The target is the immunity protein Imm1 from Actinopolyspora, or possibly one domain of it. Its binding site spans several strands and the loops around them, mixing charged side chains with nonpolar patches.

Target sequence: MTIRAKHFEFEPDSTVTKNLHESTLATGSDVETFLARLLDPNANEAILTHESRPTKQHPLTGRTPPDHSLRIAVAGGYGYAEYTGPGHWCQAVGDPASPEYHTSRSETMRAGNGLSFPTLTRLVTEFLETGELPQLVTWREQADPSVTHPS

The starting binder is a 72-residue minibinder: MNWYKIMKFKSFEELNKFISEAAEVILEKKGDLVYIYLVYETDNFVYVYIIPLSEMKKLDLSKVKKIRYLNQ

Every structure here is a prediction, and every binding outcome is computed from those structures, never measured. Each round edits the binder and compares it with the baseline, the best design so far.

## Round 1: I26A

The binder's I26, on its second strand, rests against the target's L60. With I26A, computed binding goes down, so the starting design remains the baseline. Alanine makes no lasting target contact and is probably too short to cover the greasy leucine.

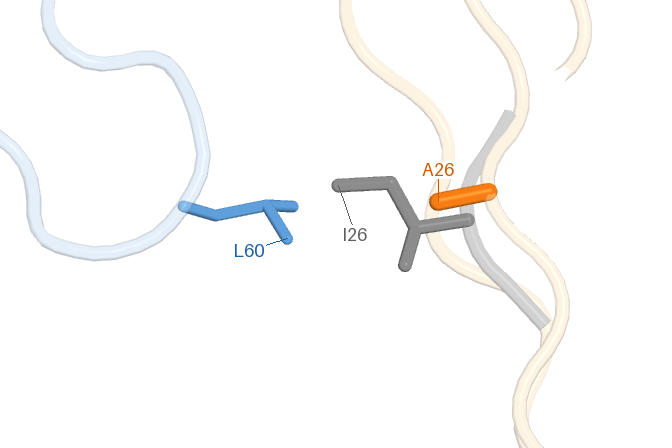
Binder edit I26A beside target L60, with the old side chain gray, the new one orange and target residues blue. Dashes in these pictures mark polar contacts in a single prediction; a bond that most other predictions lack is treated as absent in the text.

## Round 2: M7Q+K30H

Binder loop residue M7 lies against the target's E107, while strand residue K30 grazes the target's P150. The pair leaves predicted binding about level and is not kept. Q7 only brushes the target's R105, E107 and T148, and H30 has no steady partner. Neither original contact seems essential.

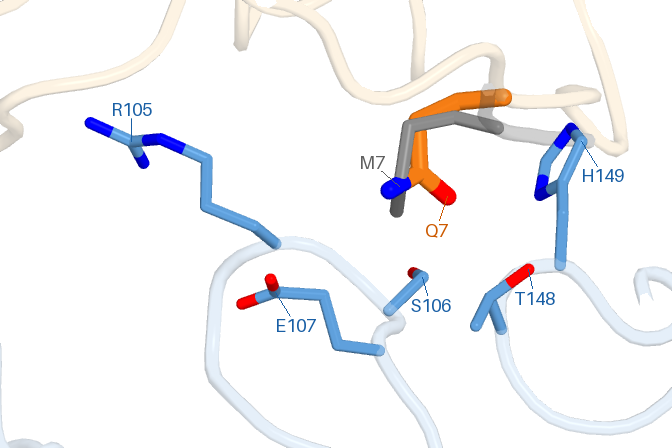
M7Q with target R105, E107 and T148.

## Round 3: N2G

N2, in the binder's opening loop, touches the target's W89. Computed binding hardly moves with N2G, and the baseline stays. Glycine, which has no side chain, merely skims the target's T84, V147 and T148, suggesting that asparagine contributes little here.

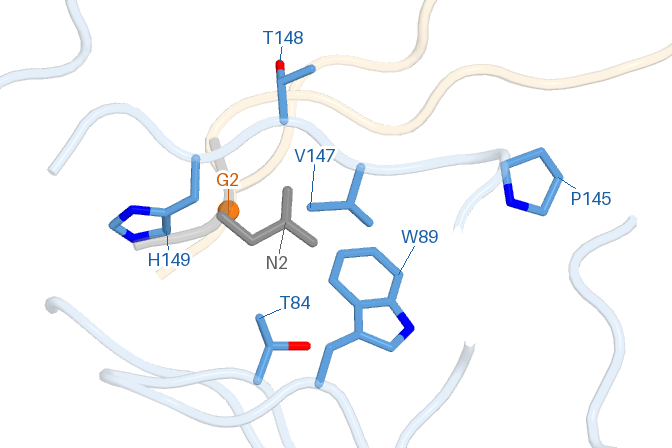
N2G near target T84, W89, V147 and T148.

## Round 4: E41H+F45Y

Both edits fall in one binder loop, where E41 forms a salt bridge with the target's R63 and a backbone hydrogen bond to its K6, and F45 meets its T84. The result is a comparable predicted binder and is set aside. H41 makes a backbone hydrogen bond to the target's R63, while Y45 hydrogen-bonds to its R71 and E107. Gains and losses may cancel.

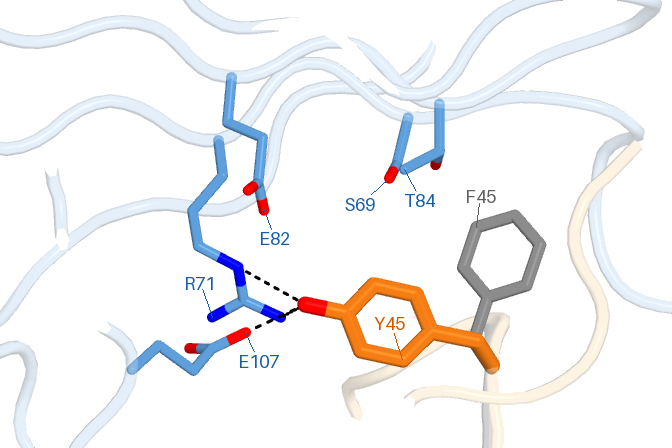
F45Y among target R71, T84 and E107.

## Round 5: E41D+N44Q

Here the binder's E41, partner of target R63 and K6, is shortened. Its loop neighbor N44, which touches target P65 and hydrogen-bonds to the backbone of P66 and H68, is lengthened. Computed binding is essentially unchanged, as is the baseline. D41 keeps both interactions, and Q44 stays against P65 but bonds to the target's S69 instead. Similar chemistry apparently serves at either length.

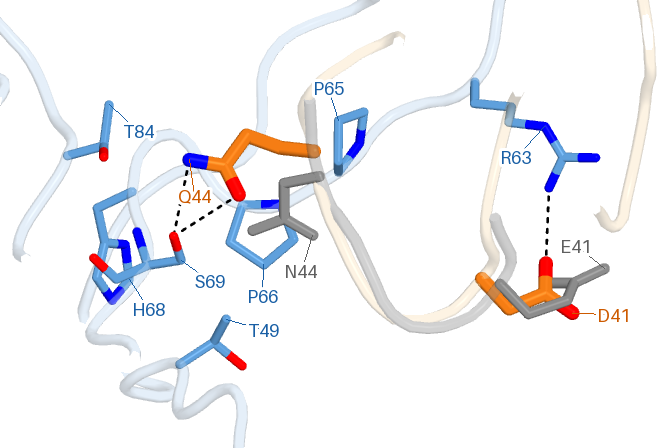
N44Q and E41D with target R63, P65, P66, H68 and S69.

## Round 6: F18Y+E41D

F18, on the binder's helix, leans on the target's R105 and S106, and E41 again starts out paired with target R63 and K6. This variant is neither a better nor a poorer predicted binder, and is dropped. Y18 keeps the R105 contact and hydrogen-bonds to S106, while D41 retains only the salt bridge. An extra hydrogen bond need not bring a net gain.

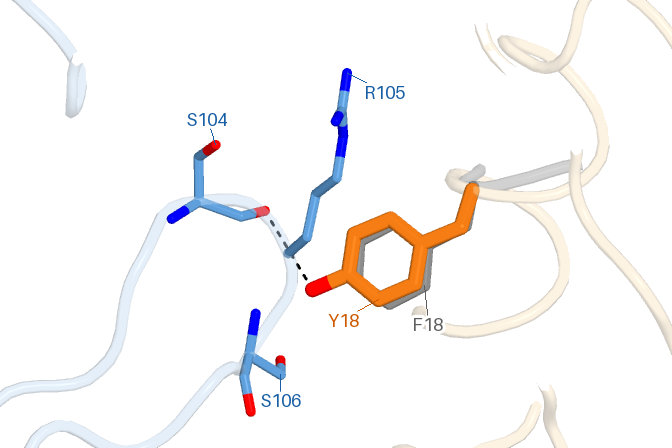
F18Y beside target R105 and S106.

## Round 7: W3Y+F18Q

The binder's loop residue W3 spreads across the target's K56, Q57, H58 and P59, with a backbone hydrogen bond to H58. F18 lies against target R105 and S106. Computed binding goes up, and this design becomes the baseline.

The smaller Y3 keeps the H58 and P59 interactions. Q18 stays against R105 and S106 and hydrogen-bonds to S106 and the backbone of target S104. The binder's K5 also gains a hydrogen bond to target T84. A flexible amide plausibly suits the polar S104–S106 stretch, but the credit cannot be divided between the edits.

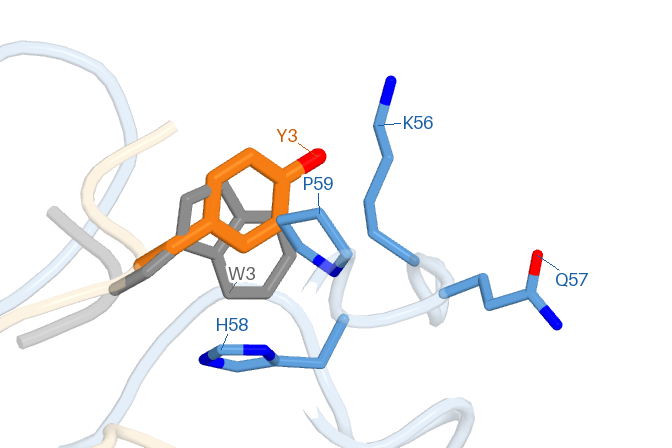
W3Y along target K56, Q57, H58 and P59.

## Round 8: M7F

The binder's M7 still sits against the target's E107. M7F gives a poorer predicted binder and is discarded. F7 touches the same glutamate, so the contacts do not explain the drop. Perhaps a rigid ring fits less easily here than flexible methionine or glutamine.

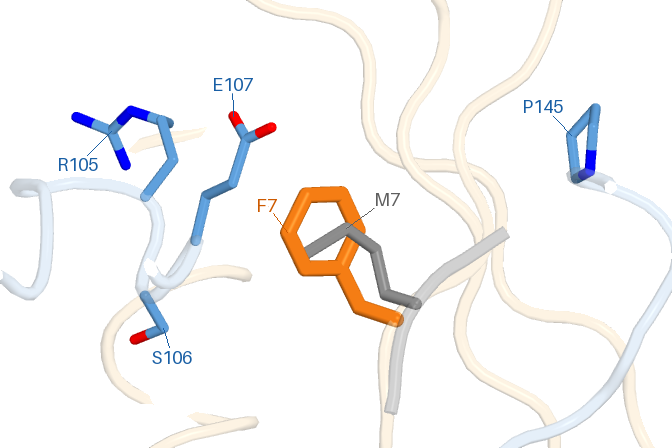
M7F near target R105 and E107.

## Round 9: L33V+Y40W

Binder strand residue L33 has no steady target contact, and loop residue Y40 lies against the target's R105. Predicted binding holds about even, so the baseline stands. V33 remains out of contact and W40 keeps the arginine contact. Either aromatic ring seems able to lie along this side chain.

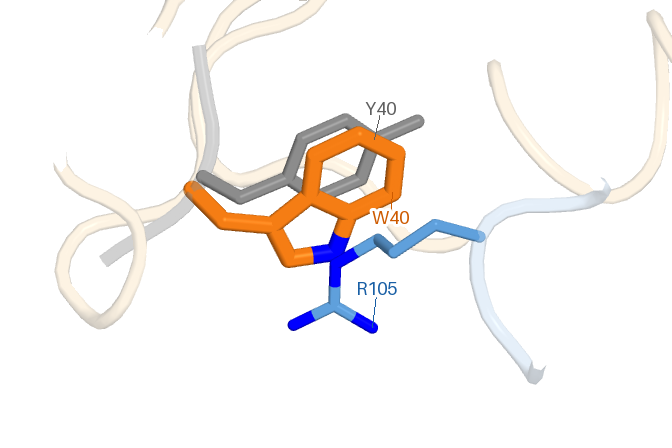
Y40W against target R105.

## Round 10: E21N+F45M

E21, on the binder's helix, forms a salt bridge with the target's R105, and F45 contacts target H68 and T84. Together the edits send computed binding down, and neither is kept. N21 loses the bridge and only grazes the target's K18, while M45 scarcely reaches T84. The lost charge, the lost ring or both could be responsible.

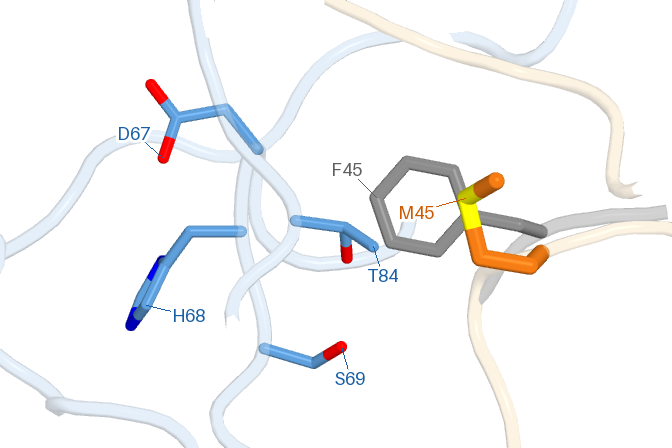
F45M near target H68 and T84.

## Round 11: K8F+Y47E

The binder's loop residue K8 has no steady partner. Y47, on its fourth strand, hydrogen-bonds to the target's R71 and lies against R105 and E107. The variant is a poorer predicted binder, so the baseline is retained. The binder's F8 also finds no partner. E47 forms a salt bridge with R105 but loses R71 and sits near the negative E107. Repulsion and the missing ring may outweigh the bridge.

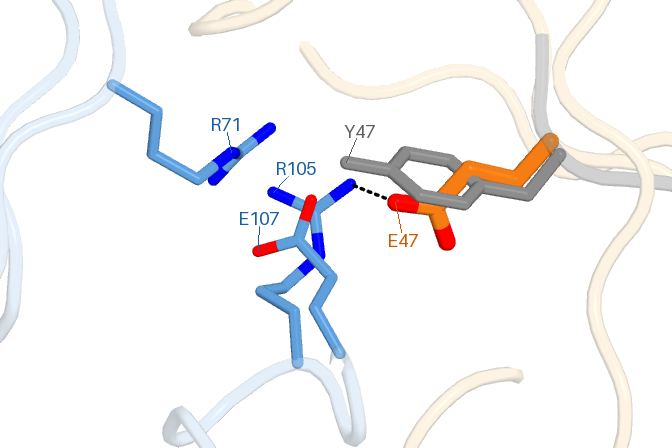
Y47E among target R71, R105 and E107.

## Round 12: F9W+Y47D

Binder loop residue F9 touches the target's P150, and Y47 spans target R71, R105 and E107. Computed binding goes down, and the pair is dropped. W9 loses steady contact, and D47 is left with just a salt bridge to R105. Both acidic replacements point toward a preference for tyrosine at 47, although each comes with a second edit.

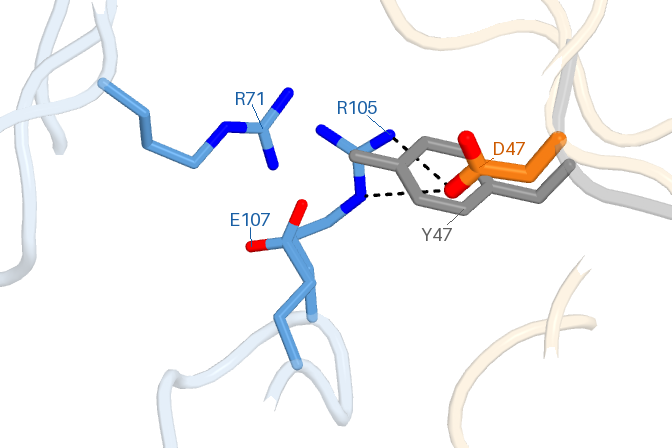
Y47D with target R71, R105 and E107.

## Round 13: N2R+K29I

In this baseline the binder's N2 only brushes the target's T84, G85, H88 and W89, while strand residue K29 has no steady contact. The edits yield a better predicted binder, which takes over as the baseline. R2 settles against T84 and W89 and forms a salt bridge with the target's D144, while I29 stays out of contact. Arginine's reach and charge are the likelier explanation, though an indirect effect of K29I cannot be excluded.

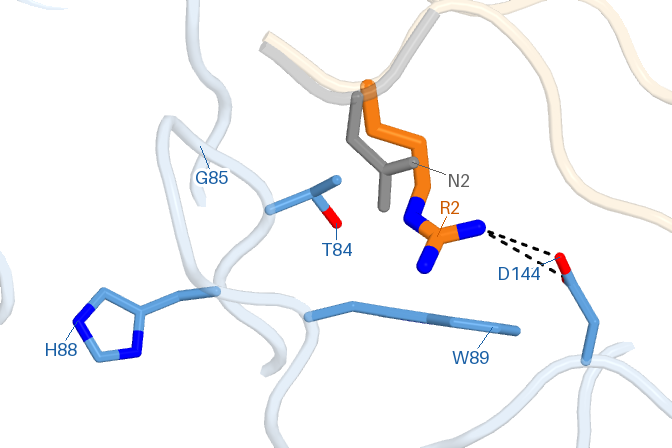
N2R with target T84, W89 and D144.

## Round 14: D43E

D43, in a binder loop, forms a salt bridge with the target's R71. With D43E, computed binding goes up, and the edit joins the baseline. E43 keeps the bridge and also lies against target R105, while the neighboring binder T42 gains contact with target L20. Since the charge is the same, the added length probably lets the loop fit better.

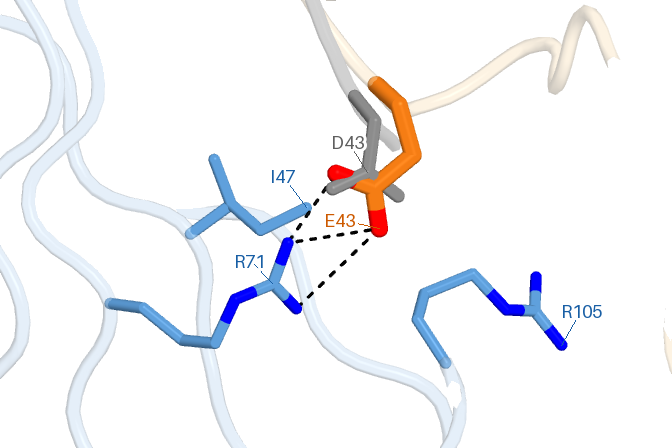
D43E with target I47, R71 and R105.

## Round 15: E14P+Y37I

The binder's helix residue E14 touches the target's S106, and strand residue Y37 rests on target L60. Predicted binding shows no clear change, and the baseline is unaltered. P14 loses steady contact. I37 still meets L60, although the binder's I26 no longer does. Position 37 may need only a sizable nonpolar surface.

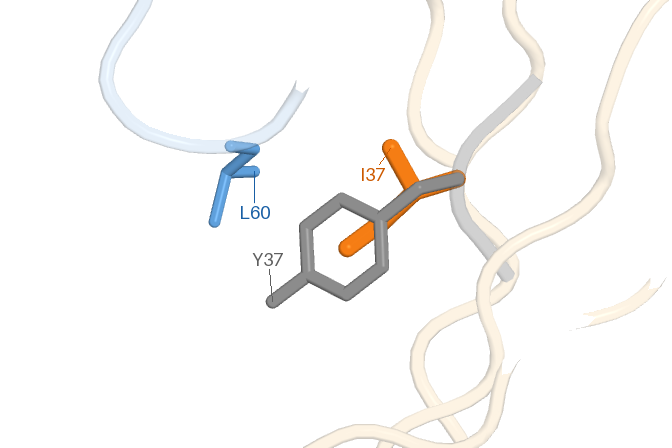
Y37I beside target L60.

## Round 16: I50M+L70M

I50, on the binder's fourth strand, makes a backbone hydrogen bond to the target's T148, and loop residue L70 touches target L60. This is an equivalent predicted binder and is not carried forward. M50 has no steady contact, while M70 supplies a similar greasy surface to L60. The backbone bond appears dispensable.

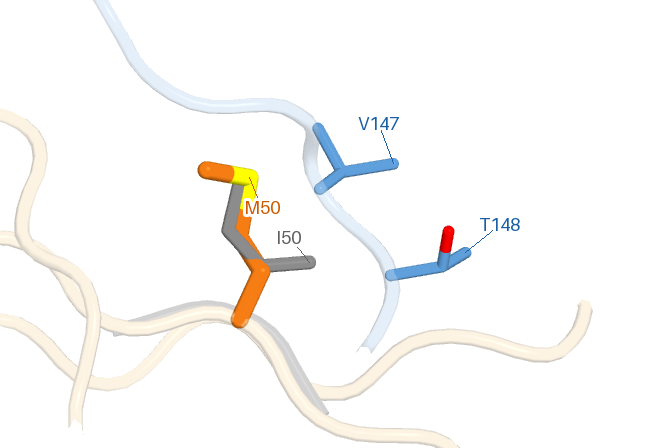
I50M near target V147 and T148.

## Round 17: Y3F+E43M

The binder's Y3 covers target H58 and P59, with a backbone hydrogen bond to H58. E43 pairs with target R71 and touches R105. Computed binding stays much the same, and the baseline holds. F3 reproduces the tyrosine's contacts, so the hydroxyl seems unnecessary. M43 gives up both arginines and meets the target's I47, a nonpolar contact that may compensate.

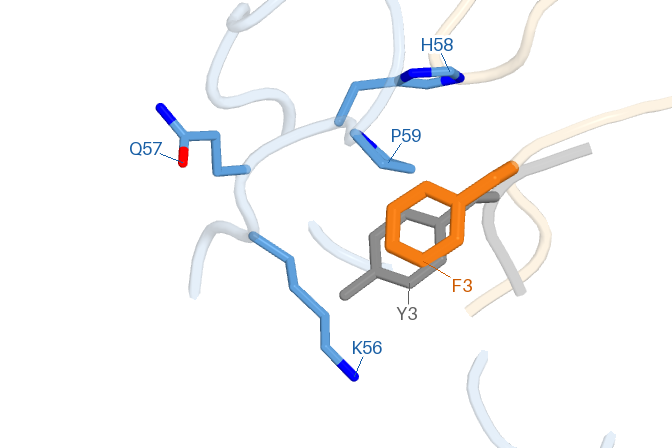
Y3F along target H58 and P59.

## Round 18: Q18N+E43Q

The binder's Q18 hydrogen-bonds to target R105, S106 and the backbone of S104, while E43 engages target R71 and R105. Predicted binding is again about level, and the edits are not adopted. N18 still touches R105 and bonds to S106. Q43 hydrogen-bonds to R71 and contacts target I47. Glutamate, methionine and glutamine all serve at 43, suggesting that reach matters more than charge.

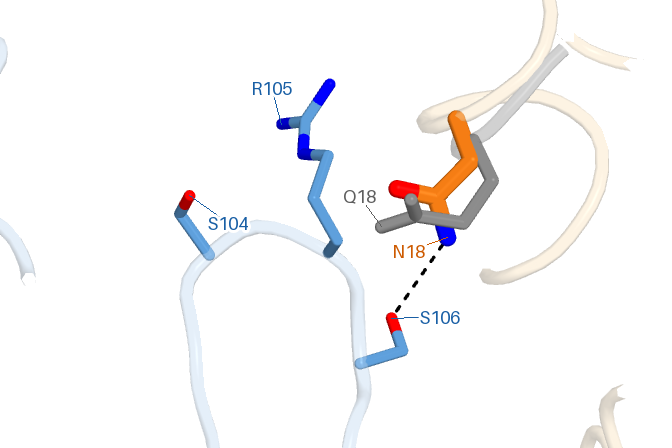
Q18N beside target S104, R105 and S106.

## The final design

The best design is the baseline from round 14, carrying N2R+W3Y+F18Q+K29I+D43E. It is a far better predicted binder than the start, and its interface is modelled with confidence.

Final sequence: MRYYKIMKFKSFEELNKQISEAAEVILEIKGDLVYIYLVYETENFVYVYIIPLSEMKKLDLSKVKKIRYLNQ

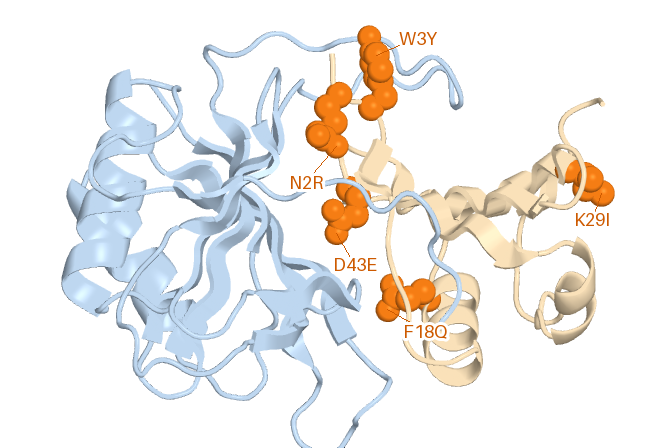
The whole final complex, with the target pale blue, the binder pale orange and side chains that differ from the start as orange spheres.

## What this target wants

Around the target's H58, P59 and L60, the predictions favor nonpolar cover: an aromatic ring at binder position 3, isoleucine at 26, and sizable hydrophobic side chains at 37 and 70. Near the target's W89 and D144 they favor arginine at binder position 2, on the evidence of a paired edit. The binder's K5, never edited, forms salt bridges with target E82 and E107.

Along the target's R71 and S104–E107, the predictions favor an amide at binder position 18, a side chain longer than aspartate at 43, and tyrosine at 47, although only position 43 is tested alone. Rings at binder positions 40 and 45 and glutamate at 21 complete the modelled interface in this region.

The clearest edits to avoid are alanine at binder position 26 and phenylalanine at 7, each of which lowers computed binding on its own. Paired edits also argue against an acid at 47, and against removing the charge at 21 together with the ring at 45.